# Editing an antibody against an ArsR family regulator

The target is a DNA-binding transcriptional regulator of the ArsR family.

Target sequence: MASTFAVLADPHRREILDVLRAGERPVNDLVDWLALTQPAVSKHLRVLREAGLVEVRRDAQRRLYRLRAEPLAEVDAWLAPYRRMWERSLDALEERLDGMDG

Starting antibody Fv: VH: QVQLQQSDAELVKPGASVKISCKASGYTSSSNYLHWVKQKPEQGLEWIGYIDLKSGSTKYNEKFKGKATLTADKSSSTAYMQLNSLTSEDSAVYFCKMSYIGYWGQGTTLTVSS VL: DIVMTQSQKFMSTSLGNRVSVTCKASQNIWTIIAWFQQKPGQSPKTLIYSARIRASGVPDRFTGSGSGTDFTLTINNVQSEDLAEYFCQQGYKTIPTFGGGTKLEIK

Backbone model:
Amino acid sequence: MASTFAVLADPHRREILDVLRAGERPVNDLVDWLALTQPAVSKHLRVLREAGLVEVRRDAQRRLYRLRAEPLAEVDAWLAPYRRMWERSLDALEERLDGMDG
Amino acid sequence: QVQLQQSDAELVKPGASVKISCKASGYTSSSNYLHWVKQKPEQGLEWIGYIDLKSGSTKYNEKFKGKATLTADKSSSTAYMQLNSLTSEDSAVYFCKMSYIGYWGQGTTLTVSS
Amino acid sequence: DIVMTQSQKFMSTSLGNRVSVTCKASQNIWTIIAWFQQKPGQSPKTLIYSARIRASGVPDRFTGSGSGTDFTLTINNVQSEDLAEYFCQQGYKTIPTFGGGTKLEIK
């Protein structure tokens, strides 16, 4: 699998994924929201598609892109131990605050 | 850099129609959609619709169907909005803009005297 | 339609202070929100899009935050030229809608 982290490092690619959460969109809708050139958006979509983060289907004479979240599992798995560290820090603070009442 | 030049302010009588223009020039690589927005001092901003400058395809806010008609001249990169059956409620500043978050025209003030 | 609510119509502050303009969406819009600045007598200007990303040429004292339904535009170190009205806009649904606006006064 191509590195999902490398693909997500680009803020425009993250923006594209965010917009696609609302549903399938043609390229022109993405260009309209992002204020990027159509060639630039198309290049980002190719990178995202090759990483498995979007897929395209044909609807008559246009192409509709939609989000595929499966490769994001790699990022989620990487974040899990860091979330647990944060949870431990919050538990420690909560215990300290409770002790102040006593 | 995109520049949007709108037609001059209009003073019209109730019942009339008016046609406001918006000419796009400069670098336009971002979007083919030209949006129209209405602004009244107390009611804020309302989206009217867009027109795709290349295909002529339109999408309207349901509130403005029948009131507004969007057209474009592809050869001159000029969009038009016609407002029909004008009343005092149509008095507002009307903006064109390129893309949802892009550049705004200077605005066209419409005053319907009644 | 998604209703965008800016509960404060007017805000007043002093030079150098920090202010926060809030916007609430009637349903989850994730991060698909933009903020505009409109100075008196001028057209709106884009400040922030995608909740946190500054548009080109916008000073770093303007920041955006939030996700889901609650969003904030923060202006740090307020300057005299920040006298303006601030609007939010959602782009999550096909029909965009705007907040009612918040006018910032500088005393």
């Amino acid at each position: 699998m191509a590195s999902t982290f490398a693909v997500l490092a680009d803020p425009h690619r993250r923006e594209i994924l965010d917009v696609l959460r609302a549903g399938e969109r043609p390229v022109n809708d993405l260009v309209d929201w992002l204020a990027l050139t159509q060639p630039a958006v198309s290049k980002h979509l190719r990178v995202l598609r090759e990483a498995g983060l979007v897929e395209v289907r044909r609807d008559a004479q246009r192409r509709l892109y939609r989000l595929r979240a499966e490769p994001l599992a790699e990022v989620d798995a990487w974040l899990a131990p860091y979330r647990r560290m944060w949870e431990r820090s919050l538990d420690a603070l909560e215990e300290r605050l409770d002790g102040m009442d006593g | 850099q995109v520049q949007l030049q709108q037609s001059d302010a209009e003073l019209v009588k109730p019942g009339a129609s008016v046609k406001i223009s918006c000419k796009a020039s400069g670098y336009t690589s971002s979007s083919n959609y030209l949006h129209w927005v209405k602004q009244k001092p107390e009611q804020g901003l309302e989206w009217i619709g867009y027109i795709d400058l290349k295909s002529g395809s339109t999408k309207y806010n349901e509130k403005f169907k029948g009131k507004a008609t969007l057209t474009a001249d592809k050869s001159s990169s000029t969009a038009y909005m016609q407002l029909n059956s004008l009343t005092s409620e149509d008095s507002a500043v009307y903006f064109c803009k390129m893309s949802y978050i892009g550049y705004w025209g200077q605005g066209t003030t419409l005053t319907v005297s009644s | 339609d998604i209703v965008m609510t800016q509960s404060q119509k007017f805000m007043s502050t002093s030079l150098g202070n920090r202010v926060s303009v809030t916007c609430k969406a009637s349903q989850n819009i994730w991060t698909i929100i933009a903020w505009f600045q409109q100075k008196p007598g001028q057209s709106p200007k884009t400040l922030i899009y995608s909740a946190r990303i500054r548009a080109s040429g916008v000073p770093d004292r303007f920041t955006g935050s939030g996700s889901g339904t609650d969003f904030t535009l923060t202006i740090n170190n307020v300057q005299s030229e920040d006298l303006a009205e601030y609007f939010c806009q959602q782009g999550y649904k096909t029909i965009p809608t705007f907040g009612g606006g918040t006018k910032l006064e500088i005393k």

The site is a largely helical surface running from target Glu15 to Gln38. Numbering is sequential along each chain; antibody residues are labelled heavy or light, and all others belong to the target. Every structure and binding change here is computed, and none has been confirmed by measurement.

Each mutant is built from and compared with the current lead, initially the starting antibody.

## Heavy p.Ser99Gly and heavy p.Ile101Asn

If we swap in these edits, does the binder hold the target any differently?

Result: Yes, it is predicted to hold on better, and this mutant becomes the current lead. In CDR-H3, heavy Gly99 gives up serine's hydrogen bond to the Asp32 backbone. Heavy Asn101 loses isoleucine's contact with Ala35 but stays against Trp33 and hydrogen-bonds to its backbone. That polar anchor may help, though neither edit is tested alone.

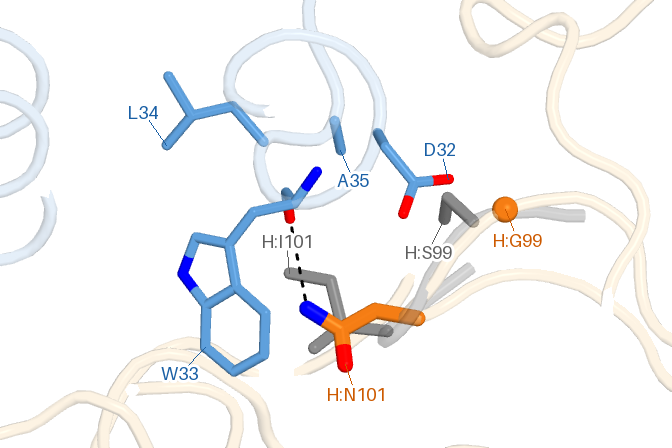
Heavy p.Ser99Gly and p.Ile101Asn near Asp32, Trp33 and Ala35, with old side chains gray, new ones orange and target residues blue. The close-ups each come from a single predicted structure, whose polar contacts are dashed; the discussion ignores those that don't recur across predictions.

## Heavy p.Tyr33Gln and light p.Trp30Asp

What happens to binding in this mutant?

Result: It likely drops sharply. Heavy Tyr33 in CDR-H1 lies against Asn28, Asp29 and Asp32, hydrogen-bonding to Asp29, while light Trp30 in CDR-L1 covers Asp18 and Arg21. With both rings gone, the antibody cannot be placed reliably, and either loss could be responsible.

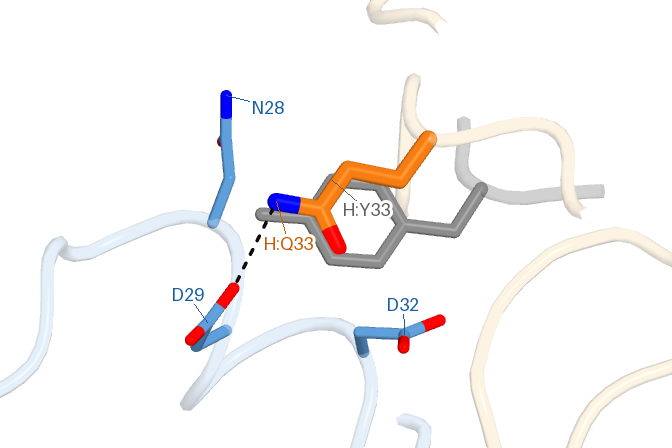
Heavy p.Tyr33Gln beside Asn28, Asp29 and Asp32.

## Light p.Gly91Leu

Does this edit reduce how well the binder holds on?

Result: Yes, the predicted hold is reduced. Light Gly91 in CDR-L3 only grazes Arg25 and Trp33. The mutant's pose is uncertain, but a side chain here may crowd the interface or strain the loop.

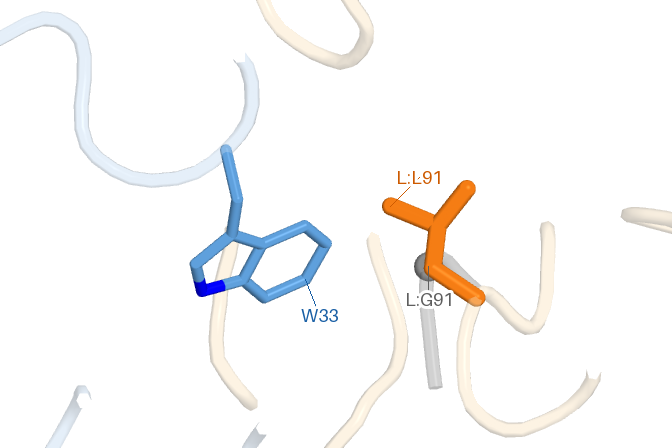
Light p.Gly91Leu near Trp33.

## Heavy p.Ser31His and light p.Ile32Val

With these edits swapped in, is the hold any different?

Result: Not really; it is predicted to be about the same, and the current lead stays. Heavy His31 loses serine's hydrogen bond to Asp32 and finds no stable partner. The smaller light Val32 keeps Val19 and Trp33, trading Glu15 for Asp18. Light Thr31 gains hydrogen bonds to Glu15 and Asp18, so gains may offset losses.

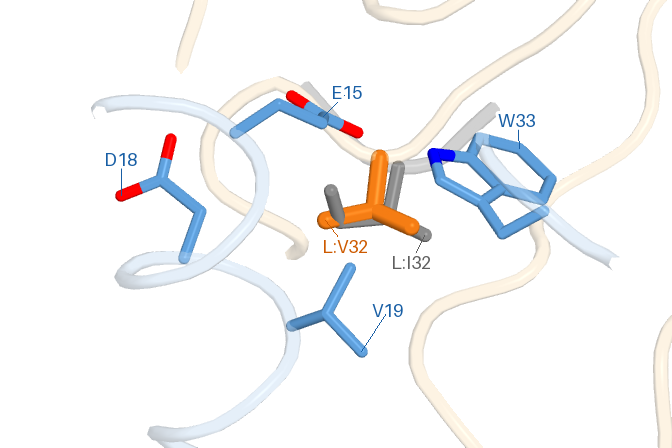
Light p.Ile32Val among Glu15, Asp18, Val19 and Trp33.

## Heavy p.Tyr33Gly

What becomes of binding with this edit?

Result: It likely goes down. Glycine has neither tyrosine's ring to lay against Asn28 and Asp32 nor its hydroxyl for Asp29, and no dependable pose emerges. This lone edit suggests that the tyrosine supports the interface.

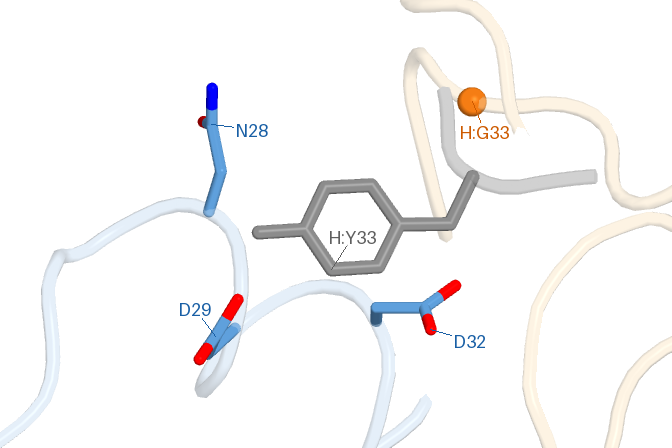
Heavy p.Tyr33Gly beside Asn28, Asp29 and Asp32.

## Heavy p.Gly99Arg and light p.Ser50Pro

Does this pair weaken the hold?

Result: Yes, the modelled hold weakens. Heavy Gly99 just brushes Asp32, and light Ser50 in CDR-L2 hydrogen-bonds to Glu15. The new pose is unresolved. Arginine may be too bulky despite the nearby acid, or proline may cost the hydrogen bond and distort its loop.

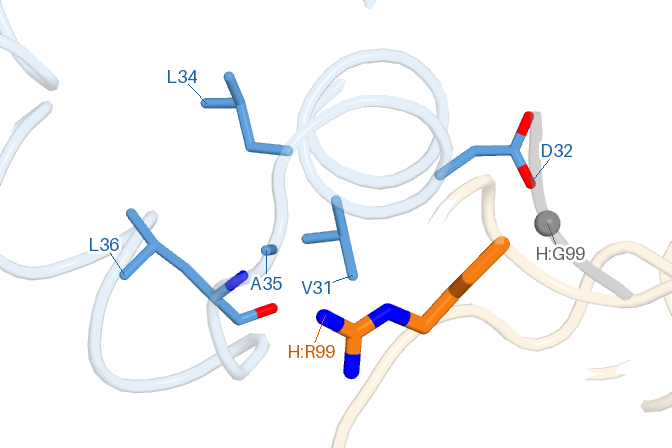
Heavy p.Gly99Arg near Val31, Asp32 and Leu34.

## Heavy p.Asn101Asp and light p.Tyr92Leu

If we make these swaps, does the hold change?

Result: Yes, the binder is predicted to lose much of its hold. Heavy Asn101 bonds to the Trp33 backbone; light Tyr92 rests on Ala22 and bonds through its own backbone to Arg25. The mutant has no trustworthy placement. Aspartate lacks asparagine's donor group and brings charge to an acidic surface, but losing the tyrosine ring could also matter.

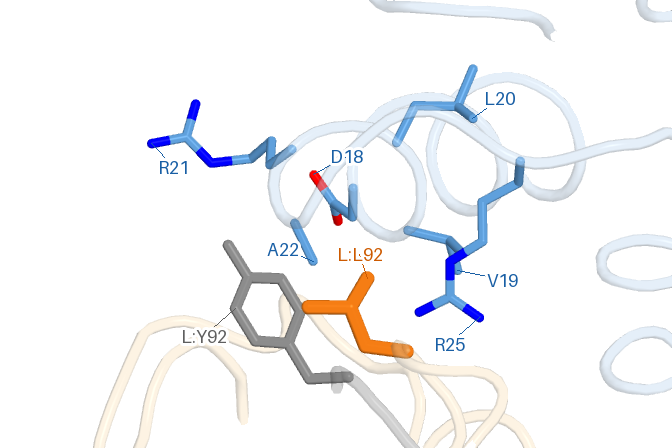
Light p.Tyr92Leu near Arg21, Ala22 and Arg25, with the mutant overlaid on the earlier design's pose.

## Light p.Gly91Ser and light p.Lys93Ala

How does binding respond in this mutant?

Result: It likely falls steeply. Light Gly91 skims Arg25 and Trp33, and light Lys93 skims Ala22 and Arg25. Such faint contacts do not explain the drop, and the new pose is unclear. As with leucine, replacing the glycine may disturb CDR-L3, though the lost lysine could contribute.

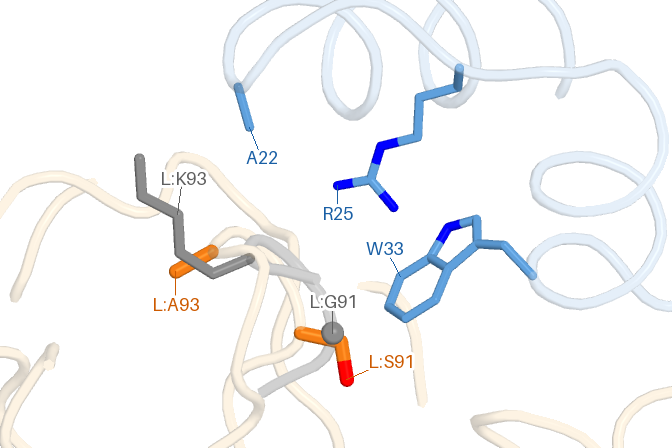
Light p.Gly91Ser and p.Lys93Ala near Ala22, Arg25 and Trp33.

## Heavy p.Tyr100Gln and light p.Thr31Ile

Do these edits loosen the binder's grip?

Result: No, the predicted grip becomes much firmer, making this mutant the current lead. Heavy Gln100 keeps tyrosine's packing on Asp32 and Trp33 and its backbone bond to Asp32, adding a side-chain hydrogen bond to that acid. Light Ile31 settles against Asp18, which threonine hardly reaches. Light Trp30 and light Ile32 gain Ala22, although light Tyr92 loses its bond to Arg25. Either edit, or both, may explain the gain.

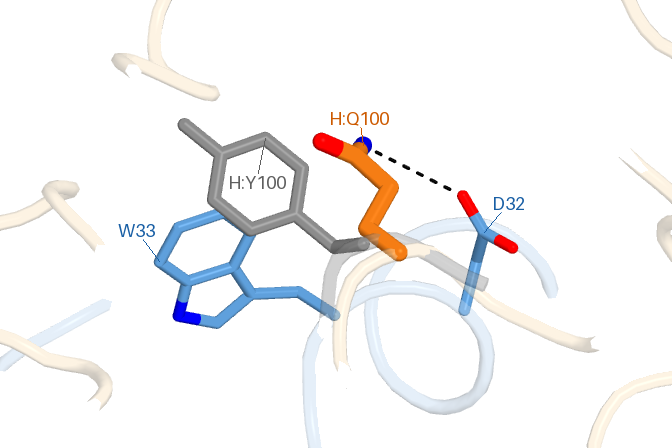
Heavy p.Tyr100Gln against Asp32 and Trp33.

## Heavy p.Ser29His and heavy p.Gln100Trp

Does swapping in this pair alter the hold?

Result: Yes, the computed hold is far weaker. Heavy His29 keeps the backbone bond to Gln38 and adds contact with Thr37, while heavy Trp100 retains glutamine's contacts. Elsewhere, heavy Asn101 stops packing on Trp33 and light Ile32 leaves Ala22. The large ring may displace its neighbours, but the contacts explain little of so large a loss.

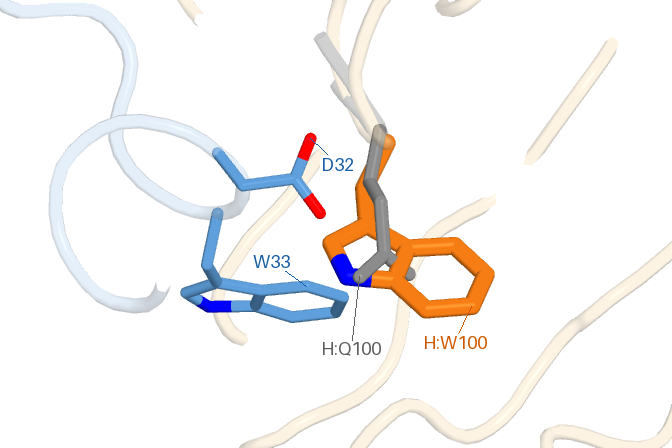
Heavy p.Gln100Trp against Asp32 and Trp33.

## Heavy p.Tyr33Glu and light p.Ile32Leu

What do these edits do to binding?

Result: It likely goes down a long way, with no convincing pose. Glutamate replaces the heavy Tyr33 ring with a negative charge facing Asp29 and Asp32, inviting repulsion. Leucine may also fit Val19, Ala22 and Trp33 less well than light Ile32, which branches nearer the backbone, as valine does.

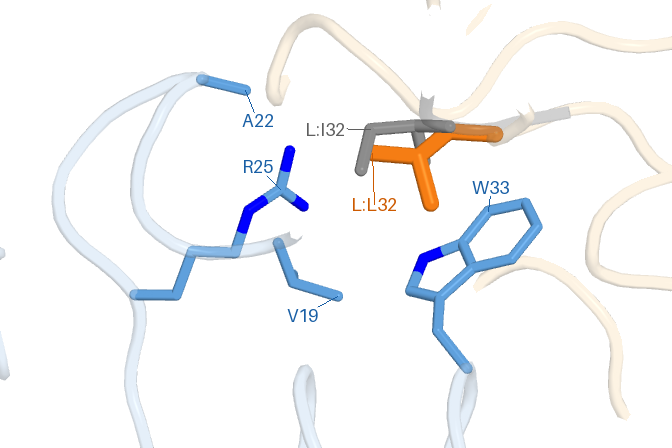
Light p.Ile32Leu among Val19, Ala22 and Trp33.

## Heavy p.Ser31Arg and light p.Tyr49Met

Is the hold reduced in this mutant?

Result: Yes, it is predicted to be greatly reduced. Heavy Arg31 abandons serine's contacts with Val31 and Asp32, reaching Ala35 and the Leu34 backbone instead. In the framework, light Met49 keeps Ala35 but loses Glu15. Heavy Tyr33 also parts from Asn28 and Asp29, suggesting a shifted interface that cannot be assigned to one edit.

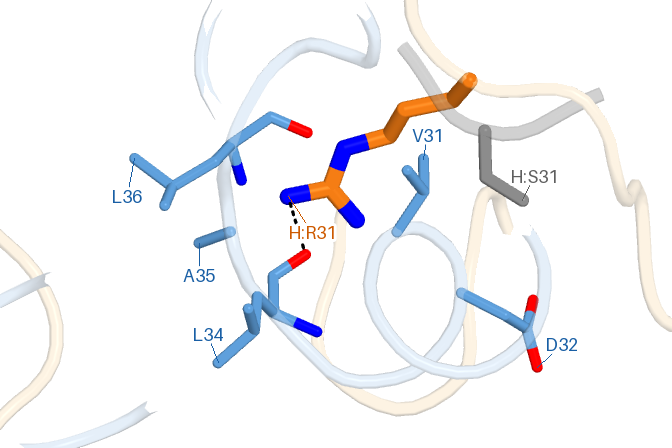
Heavy p.Ser31Arg near Val31, Asp32, Leu34 and Ala35.

## Light p.Trp30Asp

If we swap in this edit alone, does the binder hold on differently?

Result: Yes, it is expected to hold on better, and the mutant becomes the current lead. Light Asp30 keeps tryptophan's contact with Ala22 and adds a salt bridge to Arg21, apparently outweighing the Glu15 contacts lost by light Tyr49 and light Ser50. This points to heavy p.Tyr33Gln as the problem in the earlier pairing, although the background has since changed.

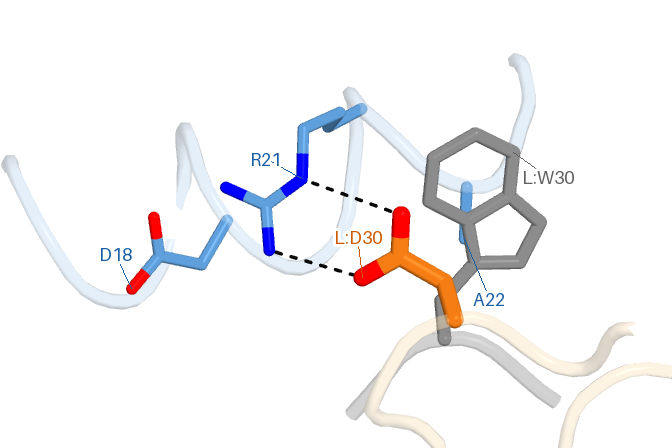
Light p.Trp30Asp near Asp18, Arg21 and Ala22.

## Light p.Ser50Asp

What happens to binding with this edit?

Result: It likely plummets. Light Ser50 now hydrogen-bonds to Trp33, whereas the mutant cannot be positioned with confidence. Neither aspartate nor the earlier proline has a hydroxyl, and nearby Glu15 may repel the added charge.

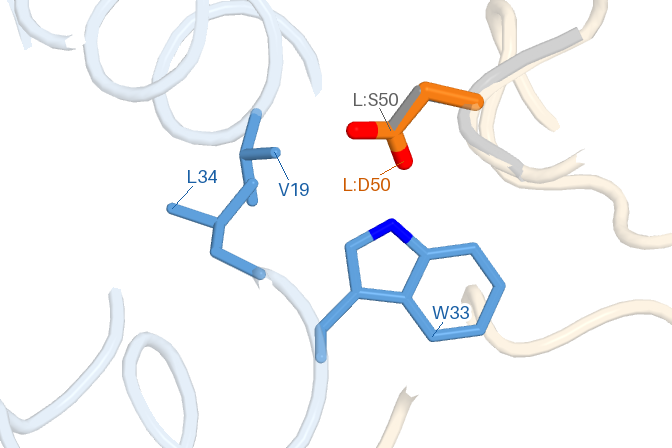
Light p.Ser50Asp near Val19, Trp33 and Leu34, with the mutant superimposed on the earlier design's pose.

## Light p.Asp30Glu

Does this edit lessen the hold?

Result: Yes, the predicted hold is much reduced. Light Glu30 keeps both the Arg21 salt bridge and the Ala22 contact, and light Ser50 regains its bond to Glu15. The contacts do not explain the loss; perhaps the longer, more flexible side chain costs more to hold in place.

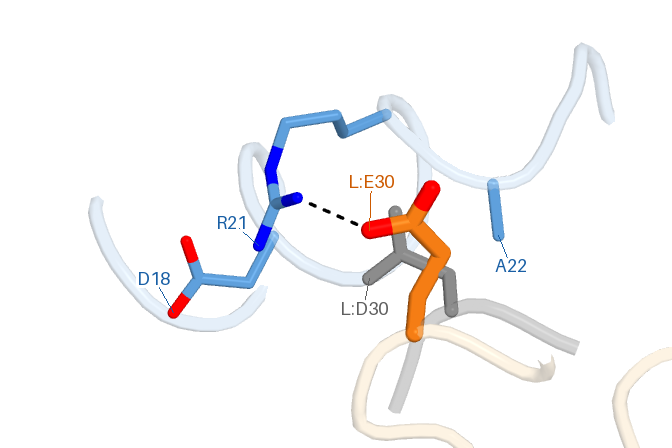
Light p.Asp30Glu near Asp18, Arg21 and Ala22.

## What this target wants from a binder

The best design carries heavy p.Ser99Gly, p.Tyr100Gln and p.Ile101Asn with light p.Trp30Asp and p.Thr31Ile. It has a confidently modelled interface and is predicted to bind far better than the start.

Final sequence: VH: QVQLQQSDAELVKPGASVKISCKASGYTSSSNYLHWVKQKPEQGLEWIGYIDLKSGSTKYNEKFKGKATLTADKSSSTAYMQLNSLTSEDSAVYFCKMGQNGYWGQGTTLTVSS VL: DIVMTQSQKFMSTSLGNRVSVTCKASQNIDIIIAWFQQKPGQSPKTLIYSARIRASGVPDRFTGSGSGTDFTLTINNVQSEDLAEYFCQQGYKTIPTFGGGTKLEIK

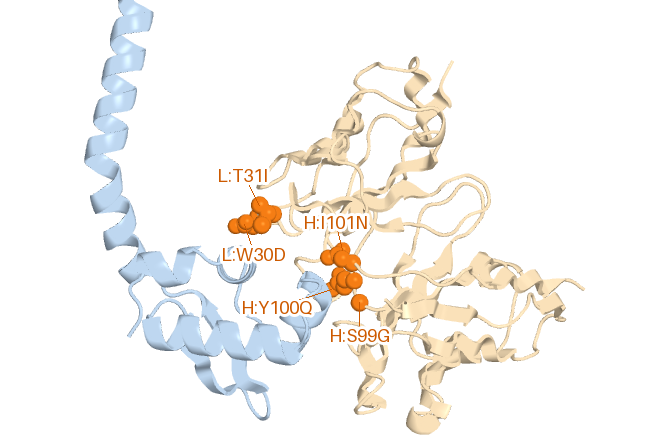
The final complex, with the target pale blue, the binder pale orange and side chains that differ from the start as orange spheres.

The predictions favor neutral hydrogen-bonding groups around Asp32 and Trp33: heavy Ser31, His35 and Gln100 for the acid, and heavy Asn101 and light Ser50 for the tryptophan residue. They also favor the heavy Tyr33 ring against Asn28 and Asp32, light Ile31 on Asp18, and light Ile32, or possibly valine, against Val19 and Trp33. Opposite Arg21, the preferred partner is the short acid light Asp30.

They disfavor replacing heavy Tyr33 or light Gly91, putting aspartate at light 50, and lengthening light 30 to glutamate. On weaker evidence from paired edits, they also argue against bulky side chains at heavy 99 and 100, arginine at heavy 31, and acids at heavy 33 or 101.